# Minibinder variants against a VRR-NUC domain-containing protein

A lone tryptophan, one residue from the C-terminus, marked one end of the mostly helical binding site on the target, a VRR-NUC domain-containing protein from Thiolapillus sp. The binder was a 94-residue minibinder. All structures were modelled, and every effect on binding was predicted from them rather than measured.

Target sequence: MKGSDVEKEVCAYAERVGFMSIKFKDLSRAGGPDRLFISNTGNVAFVEFKSASEPVSDRQDDYIMDLKRHYVTVNVVRDVDAGINLISLMATEDVLRGWD

Starting binder: HIEITYNPDKTDKEQLRHLKGFARDVHGDSQQADEKPDNKLIKDLLAIVYDVIEILKEMQELMDEAPDEPLPESTVKNFFKKAGKLWKKLIKLL

Structure prediction before any mutation:
């Protein structure tokens, strides 16, 4: 399954649960993730979509590491189930926050 | 993880808070499993979180219907019986 096919399925799910799904492009720096998702309580996750075998480039690794150093959630997603689990983790956090 | 049991000396609000704590604990386990990705484990843990959330919704709805009256003891016991089964399921996954 191509990374673009995984992206399409995960985006459709994220939108069904009410998340913003935003195509990401850093105009000053190469290697940024493909998208970010914003949950219903303001949590943000960057996602790089890859096929099962496609490597993360050195520039992508550097960008991801910098995001993680700033405590930003970043995931490399290689199949639809992994993407669904990520969105579902964020959606259940939304629900739990609503009860606090 | 402490086993989830009914305590007749606690108010409905205290018992609801106990169940919220359980939901929080399982969700924390789900987040920790994502650090060492195991899609099946994460999916199974999230199923437990959703099931606890449903118990919480049902209990809150009943409390809201008659806010000045405690829930019947048998009703609250049943919620904790369901939660106890989910706790046993959680322990088997971990």
């Amino acid at each position: 399954m191509k990374g673009s096919d995984v992206e399409k399925e995960v985006c459709a799910y994220a939108e069904r649960v009410g998340f913003m799904s935003i195509k990401f492009k850093d105009l000053s720096r190469a290697g940024g993730p493909d998208r970010l998702f914003i949950s219903n309580t303001g949590n943000v996750a960057f996602v790089e979509f890859k096929s099962a075998s496609e490597p993360v480039s050195d520039r992508q690794d550097d960008y991801i590491m910098d995001l993680k150093r700033h405590y930003v959630t970043v995931n490399v997603v290689r199949d639809v189930d992994a993407g669904i689990n990520l969105i579902s983790l964020m959606a259940t956090e939304d629900v739990l926050r609503g009860w606090d | 993880h402490i086993e989830i049991t009914y305590n007749p000396d606690k108010t409905d609000k205290e018992q609801l808070r106990h169940l919220k704590g359980f939901a929080r604990d399982v969700h924390g386990d789900s987040q920790q499993a994502d650090e060492k990705p195991d899609n099946k484990l994460i999916k199974d843990l999230l199923a437990i979180v959703y099931d606890v959330i449903e118990i919480l919704k049902e209990m809150q709805e009943l409390m809201d219907e008659a806010p000045d009256e405690p829930l019947p003891e048998s009703t609250v016991k049943n919620f904790f019986k369901k939660a106890g089964k989910l706790w046993k399921k959680l322990i088997k996954l971990l």

Two binder helices met the target. On helix 1, K20 lay against target W99, R24 paired with target D100, and H27 sat among target L89, T92, E93 and L96. Helix 2 ran from N39, beside target D79 and A82, to I53, L56 and K57 around target W99. Each variant was compared with the template, meaning the best design up to that point.

## 1. S30V/L46E

With S30V/L46E, predicted binding to the target dropped sharply. In the template, L46 on helix 2 rested against target S88 and L89, while S30 on helix 1 only grazed L89. The variant could not be placed reliably on the target. Putting a carboxylate against a leucine was a plausible cause, although its effect could not be separated from that of S30V. Neither mutation was kept.

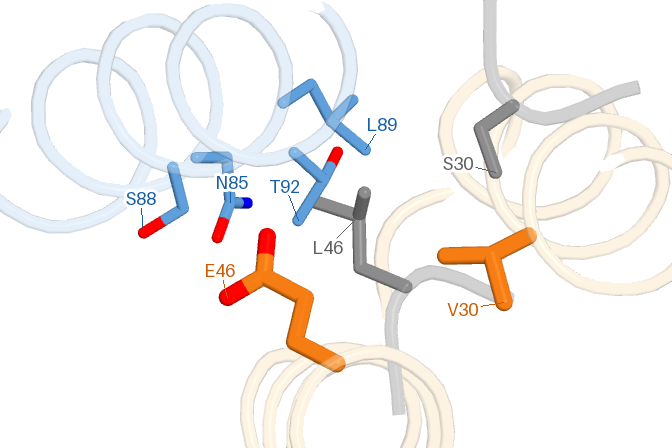
S30V/L46E near target N85, S88, L89 and T92, with old side chains in gray, new ones in orange and target residues in blue. These views use one predicted model apiece and draw its polar contacts as dashes; the text goes by what most predictions agree on, which may be fewer bonds.

## 2. I42T

For the I42T variant, predicted affinity rose far above that of the template. This helix 2 position lay against target N85 both before and after. Nearby, binder L46 gained contact with N85 and binder Y50 with target S88, while binder I53 lost target L96. A smaller, more polar side chain may have suited the asparagine's amide and let the helix settle closer. I42T was carried forward.

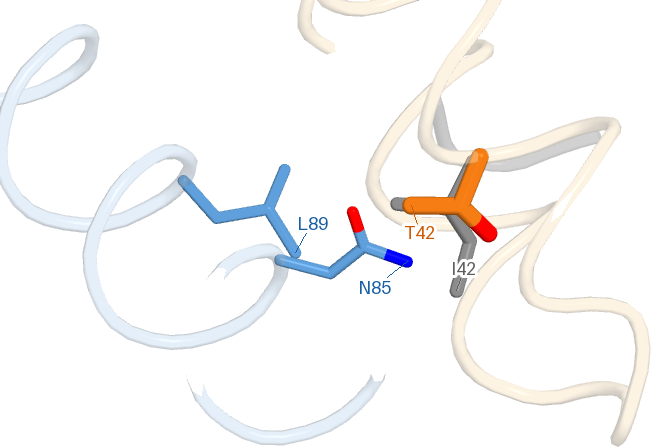
I42T beside target N85 and L89.

## 3. R24K/H27I

The takeaway for R24K/H27I was that modelled binding deteriorated severely, and no dependable complex emerged. In the template, R24 touched target L96 and formed a salt bridge with D100. Binder H27 hydrogen-bonded to target T92 and the L89 backbone while fitting against T92, E93 and L96. Lysine preserved the charge, but an isoleucine side chain could make no hydrogen bonds, so H27I was the likelier suspect on chemical grounds. The template stood.

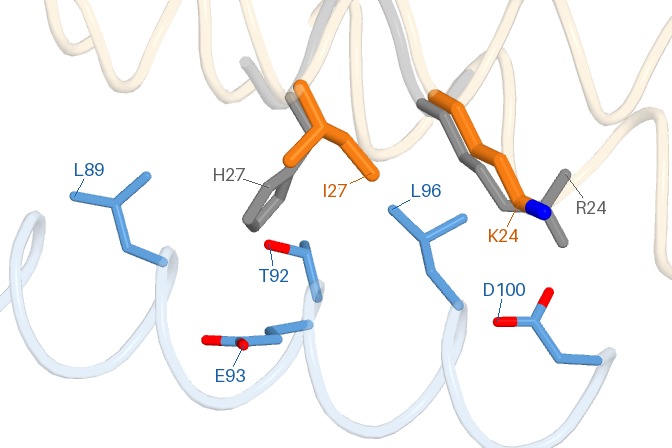
R24K/H27I laid onto the template's pose, with target L89, T92, E93, L96 and D100.

## 4. S30A/V49L

S30A/V49L was predicted to favor complex formation. A30 skimmed target L89 as serine had, and L49 on helix 2 took over valine's contact with target T92. Elsewhere, binder A23 reached target W99, and binder K43 formed a salt bridge with target D81. Binder K20 lost its hydrogen bond to the W99 backbone, H27 lost its bond to T92, and K57 left W99.

Both new residues had a higher helix propensity than those they replaced, which may have helped, but neither could be credited alone. Both joined I42T in the template.

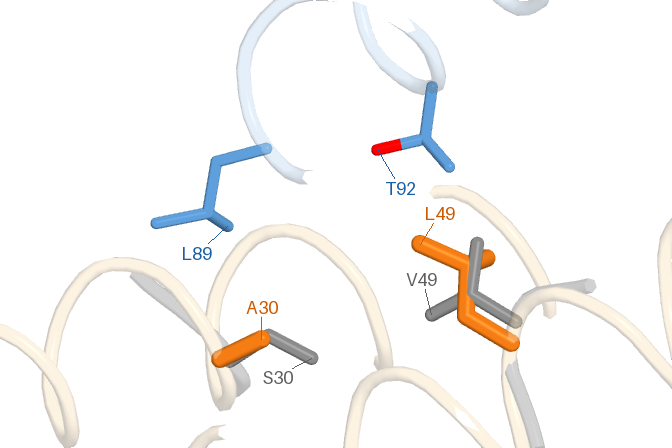
S30A/V49L with target L89 and T92.

## 5. N39S

Given N39S, computed binding stayed about level. N39, near the start of helix 2, had hydrogen-bonded to target D79 and touched D81 and A82. Serine retained only the backbone hydrogen bond to target N85, which suggested that the asparagine's other contacts added little. The template kept N39.

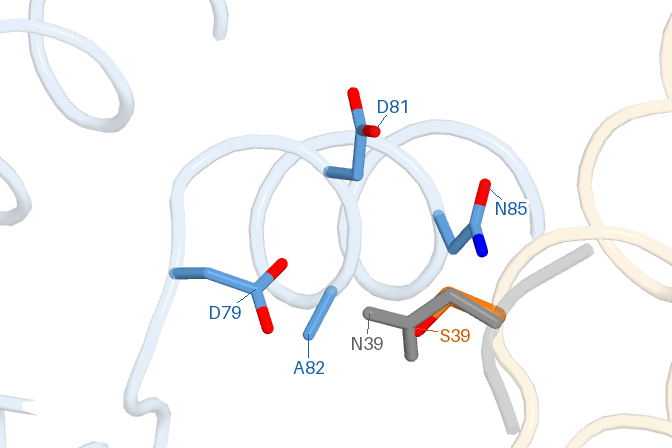
N39S with target D79, D81, A82 and N85.

## 6. N39E

For N39E, predicted affinity remained close to the template's. Glutamate preserved the contacts with target D81 and A82 and the backbone bond to N85, but lost the hydrogen bond to D79 and brought negative charge near both aspartates. Solvent at this edge of the site may have softened the repulsion. The mutation was not adopted.

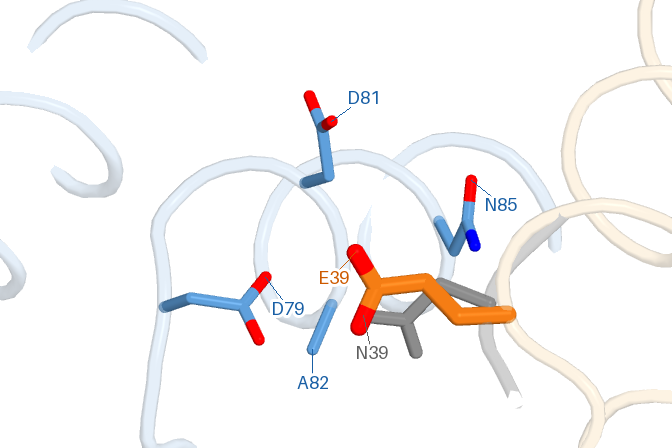
N39E among target D79, D81, A82 and N85.

## 7. K20R/L49R

The result for K20R/L49R was a steep deterioration in expected binding. The template's K20 lay on target W99 and its L49 on target T92, whereas the variant had no trustworthy bound arrangement. K20R was chemically conservative, while L49R put a long, charged side chain in the middle of the interface. The cost of burying that charge seemed the likelier explanation, though the pair left this unproven. Both were discarded.

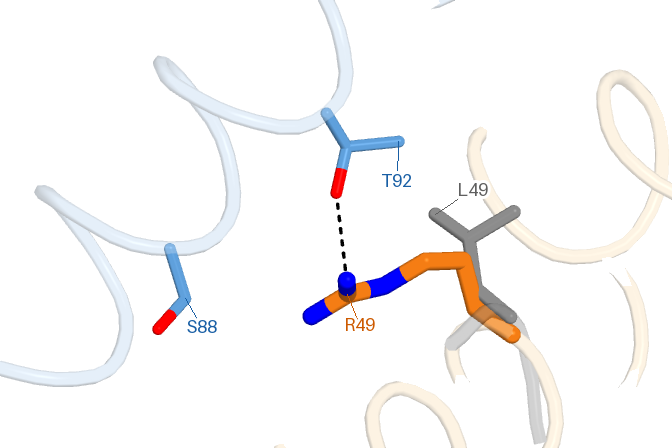
L49R beside target S88 and T92.

## 8. K43H

K43H likely left complex formation unaffected, according to the prediction. The salt bridge from this helix 2 lysine to target D81 disappeared, and histidine made only glancing contact with target N85. The ion pair therefore appeared dispensable, at least with a polar replacement. The template was unchanged.

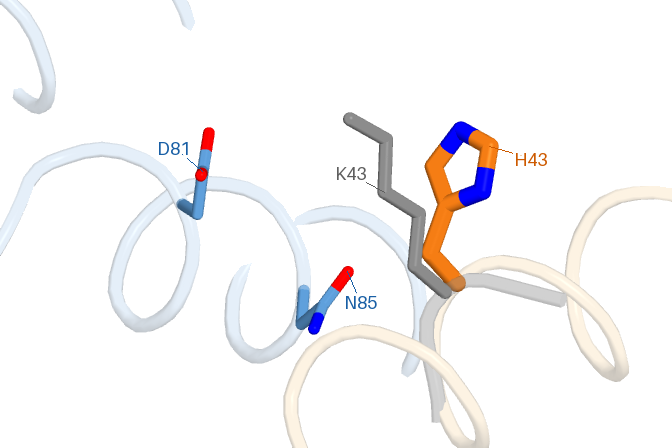
K43H with target D81 and N85.

## 9. R24K

With R24K alone, modelled binding stayed level. Lysine reproduced both of arginine's interactions, lying against target L96 and pairing with D100. Either cation seemed adequate, which pointed more firmly to H27I as the trouble in variant 3. R24 was retained.

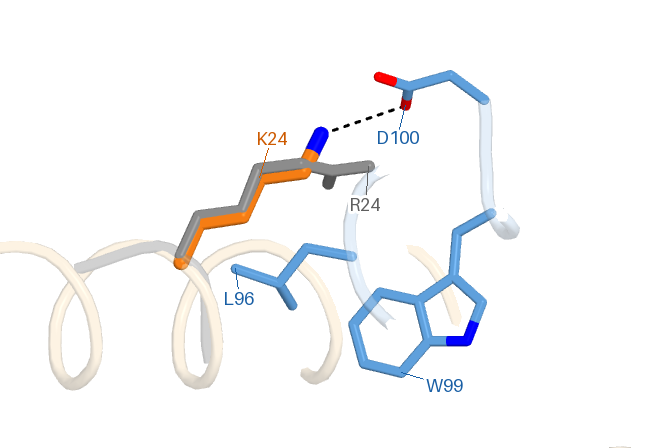
R24K near target L96, W99 and D100.

## 10. K20I

For the K20I variant, predicted affinity fell far below the template's. Lysine had rested on target W99, but with isoleucine the binder found no convincing placement, so there were no new contacts to explain the loss. One possibility was that this position needed some polarity alongside its contact with the ring. K20 stayed.

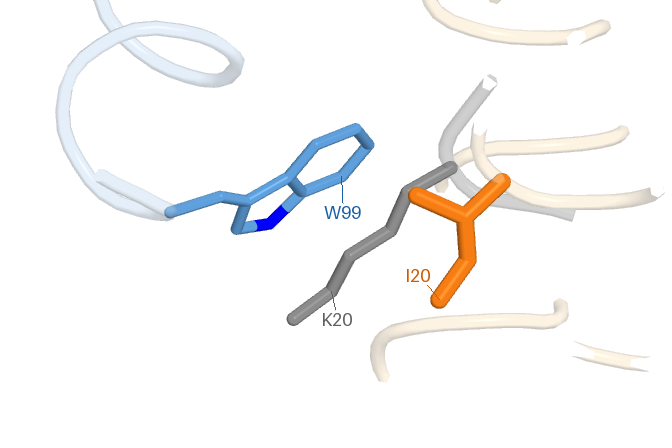
K20I laid onto the template's pose, beside target W99.

## 11. K43L

The takeaway for K43L was that computed binding deteriorated. Leucine gave up the salt bridge to target D81 and scarcely reached N85. Histidine had done the same without penalty, so the contacts did not explain the difference. A hydrophobic side chain with little to bury against may have been the liability. It was not kept.

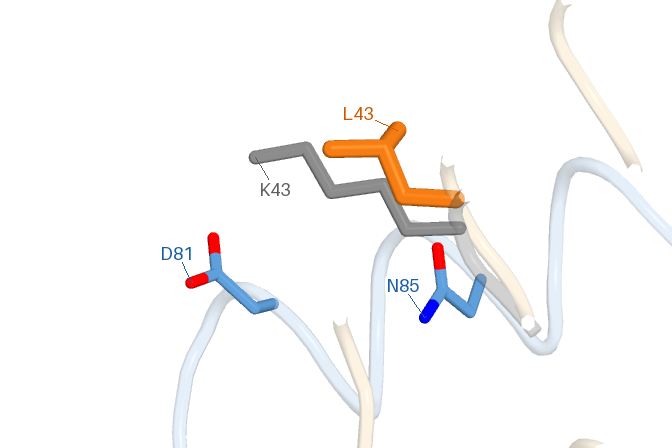
K43L with target D81 and N85.

## 12. L49M

L49M was expected to leave complex formation essentially unaffected. Methionine held the contact with target T92 and extended to L96, and binder H27 regained its hydrogen bond to T92. These additions brought no clear benefit, perhaps because ordering a more flexible side chain offset them. The template kept L49.

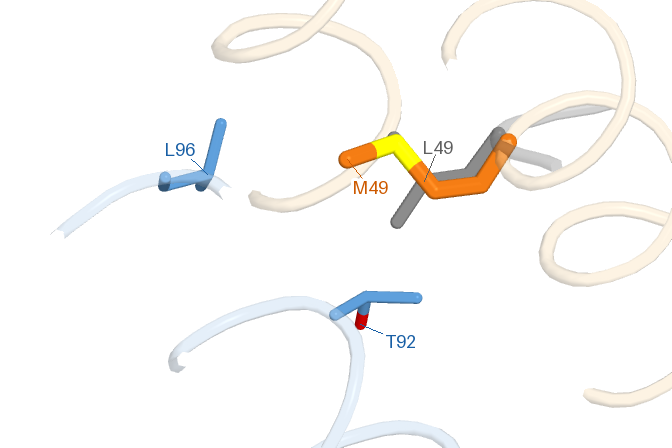
L49M with target T92 and L96.

## 13. D34F/L56V

Given D34F/L56V, predicted binding rose. On helix 1, D34 had touched only target L89, whereas F34 spread across N75, N85, L86 and L89. On helix 2, V56 stayed against target W99 as leucine had. Binder H27 gained packing with L89, while binder R24 left target L96 and binder N39 lost its contacts with target D79 and D81.

Replacing a carboxylate with an aromatic ring beside the target's leucines offered the most natural explanation, but neither mutation was tested alone. Both entered the template.

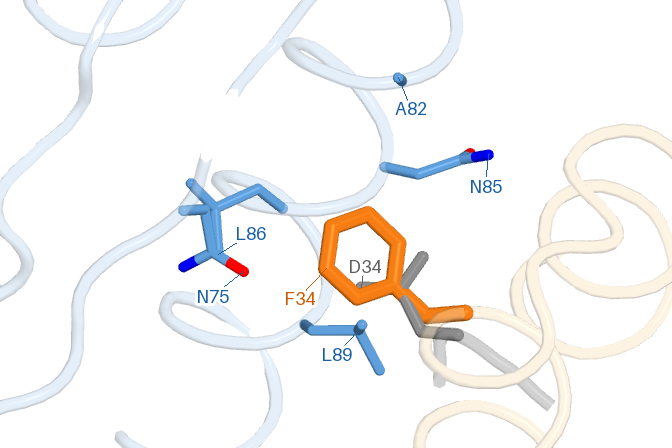
D34F with target N75, A82, N85, L86 and L89.

## 14. R24K/Y50I

For R24K/Y50I, modelled affinity stayed level with the template's. This time K24 lacked arginine's salt bridge to target D100 and merely brushed L96. I50 on helix 2 hardly reached target T92, where tyrosine had packed, and binder I53 regained target L96. Neither the ion pair nor the aromatic ring seemed essential, although the I53 contact may have compensated. The pair was not carried forward.

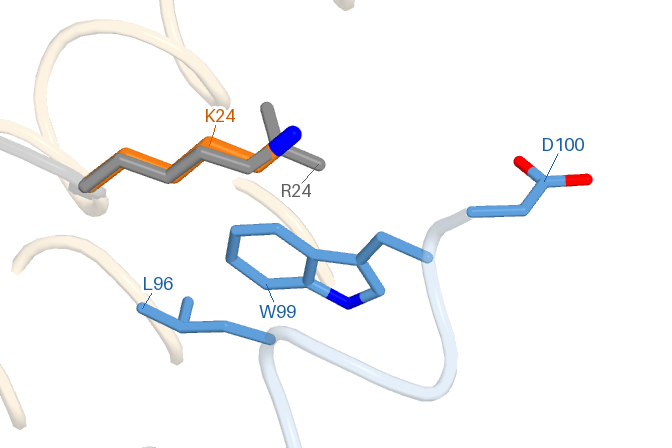
R24K beside target L96, W99 and D100.

## 15. K20Q

The result for K20Q was that predicted binding held steady. Glutamine lay against target W99 just as lysine had. A positive charge thus appeared unnecessary here, and the contrast with isoleucine fitted a preference for polar side chains. The template did not change.

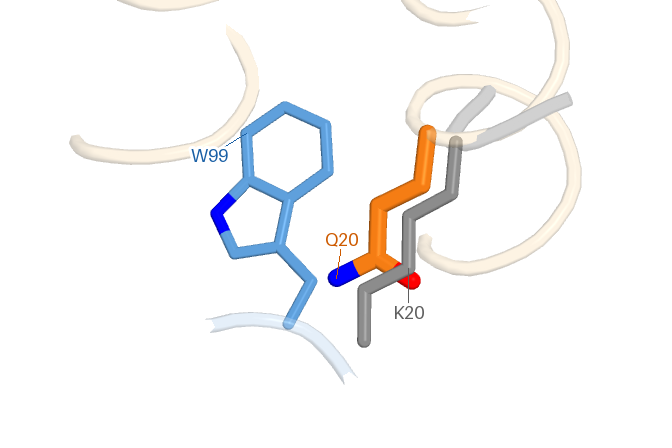
K20Q next to target W99.

## 16. A30M/K43Y

A30M/K43Y was predicted to disfavor complex formation. M30 packed against target L89, which alanine had only skimmed. In this template K43 no longer paired with target D81 and just grazed N85, as did Y43. Binder L41 gained target N85 and binder I53 gained L96, but F34 lost N85, and N39 lost both target A82 and its backbone bond to N85.

The added bulk may have shifted this end of the binder, though the responsibility could not be divided between the mutations. Neither was kept.

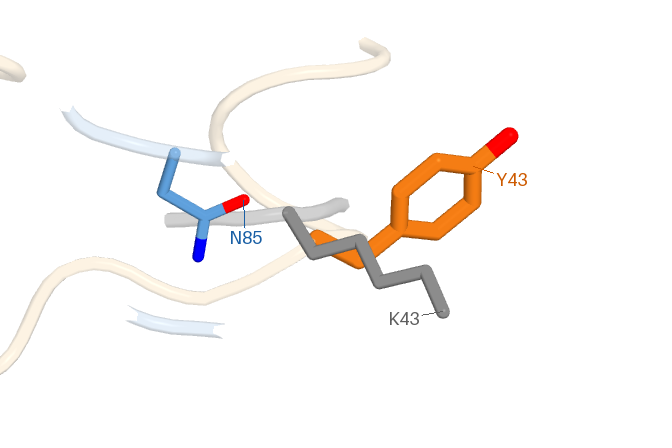
K43Y beside target N85.

## 17. H27L/T42A

With H27L/T42A, computed binding dropped. L27 still touched target E93 and L96 but lacked histidine's hydrogen bond to the L89 backbone and its packing with L89 and T92. A42 made no consistent contact, whereas threonine had met target N85. Binder N39 again lost target A82 and N85, and new contacts from binder R24 and I53 to L96 did not make up the difference. Each mutation removed a polar group from the interface, and either could have contributed. The template stood.

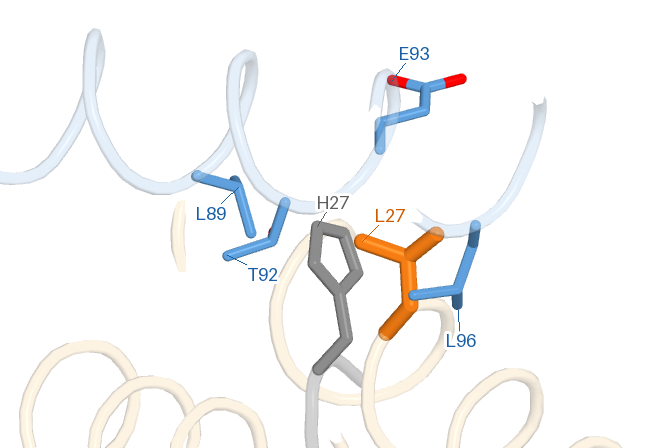
H27L with target L89, T92, E93 and L96.

## 18. K20T

For K20T, expected affinity stayed about level with the template's. Threonine maintained lysine's contact with target W99. Because it shared isoleucine's β-branching, branching alone could not account for variant 10, and isoleucine's larger, wholly nonpolar side chain seemed the better explanation. K20 was retained.

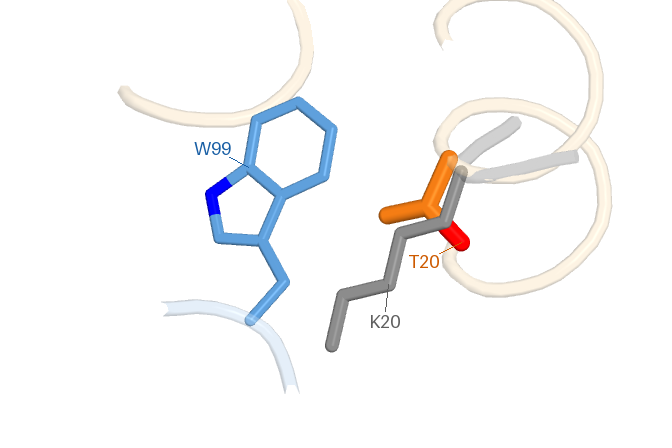
K20T next to target W99.

## The best design

The best design carried S30A/D34F/I42T/V49L/L56V. It ranked far above the start in predicted binding, and its interface was modelled with confidence.

Final binder: HIEITYNPDKTDKEQLRHLKGFARDVHGDAQQAFEKPDNKLTKDLLAILYDVIEIVKEMQELMDEAPDEPLPESTVKNFFKKAGKLWKKLIKLL

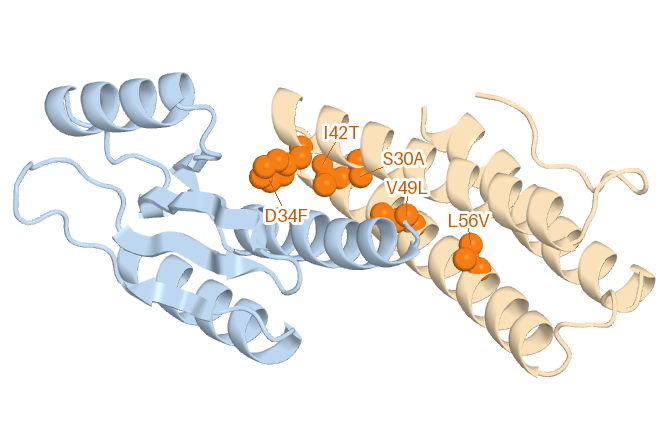
The final complex, with the target in pale blue, the binder in pale orange and the side chains that differ from the start as orange spheres.

## What this target wants from a binder

Around target N85, L86 and L89, the predictions favored hydrophobic cover from binder F34 and L46 beside a small, polar T42. I42T was the only gain traced to a single mutation, since F34 arrived with V56 and A30 with L49. At the center, they favored binder H27, which combined ring packing with a hydrogen bond to the target L89 backbone, and leucine or methionine at binder position 49 against target T92. Target W99 was surrounded by binder A23, I53 and V56, together with a polar residue at position 20, where lysine, glutamine and threonine served about equally.

The salt bridges to target D81 and D100 and the side-chain contacts of binder N39 appeared replaceable. The predictions disfavored isoleucine at binder position 20 and leucine at 43. On the less certain evidence of paired mutations, they also disfavored charge at 46 or 49, aliphatic replacements for H27, and added bulk at 30 and 43.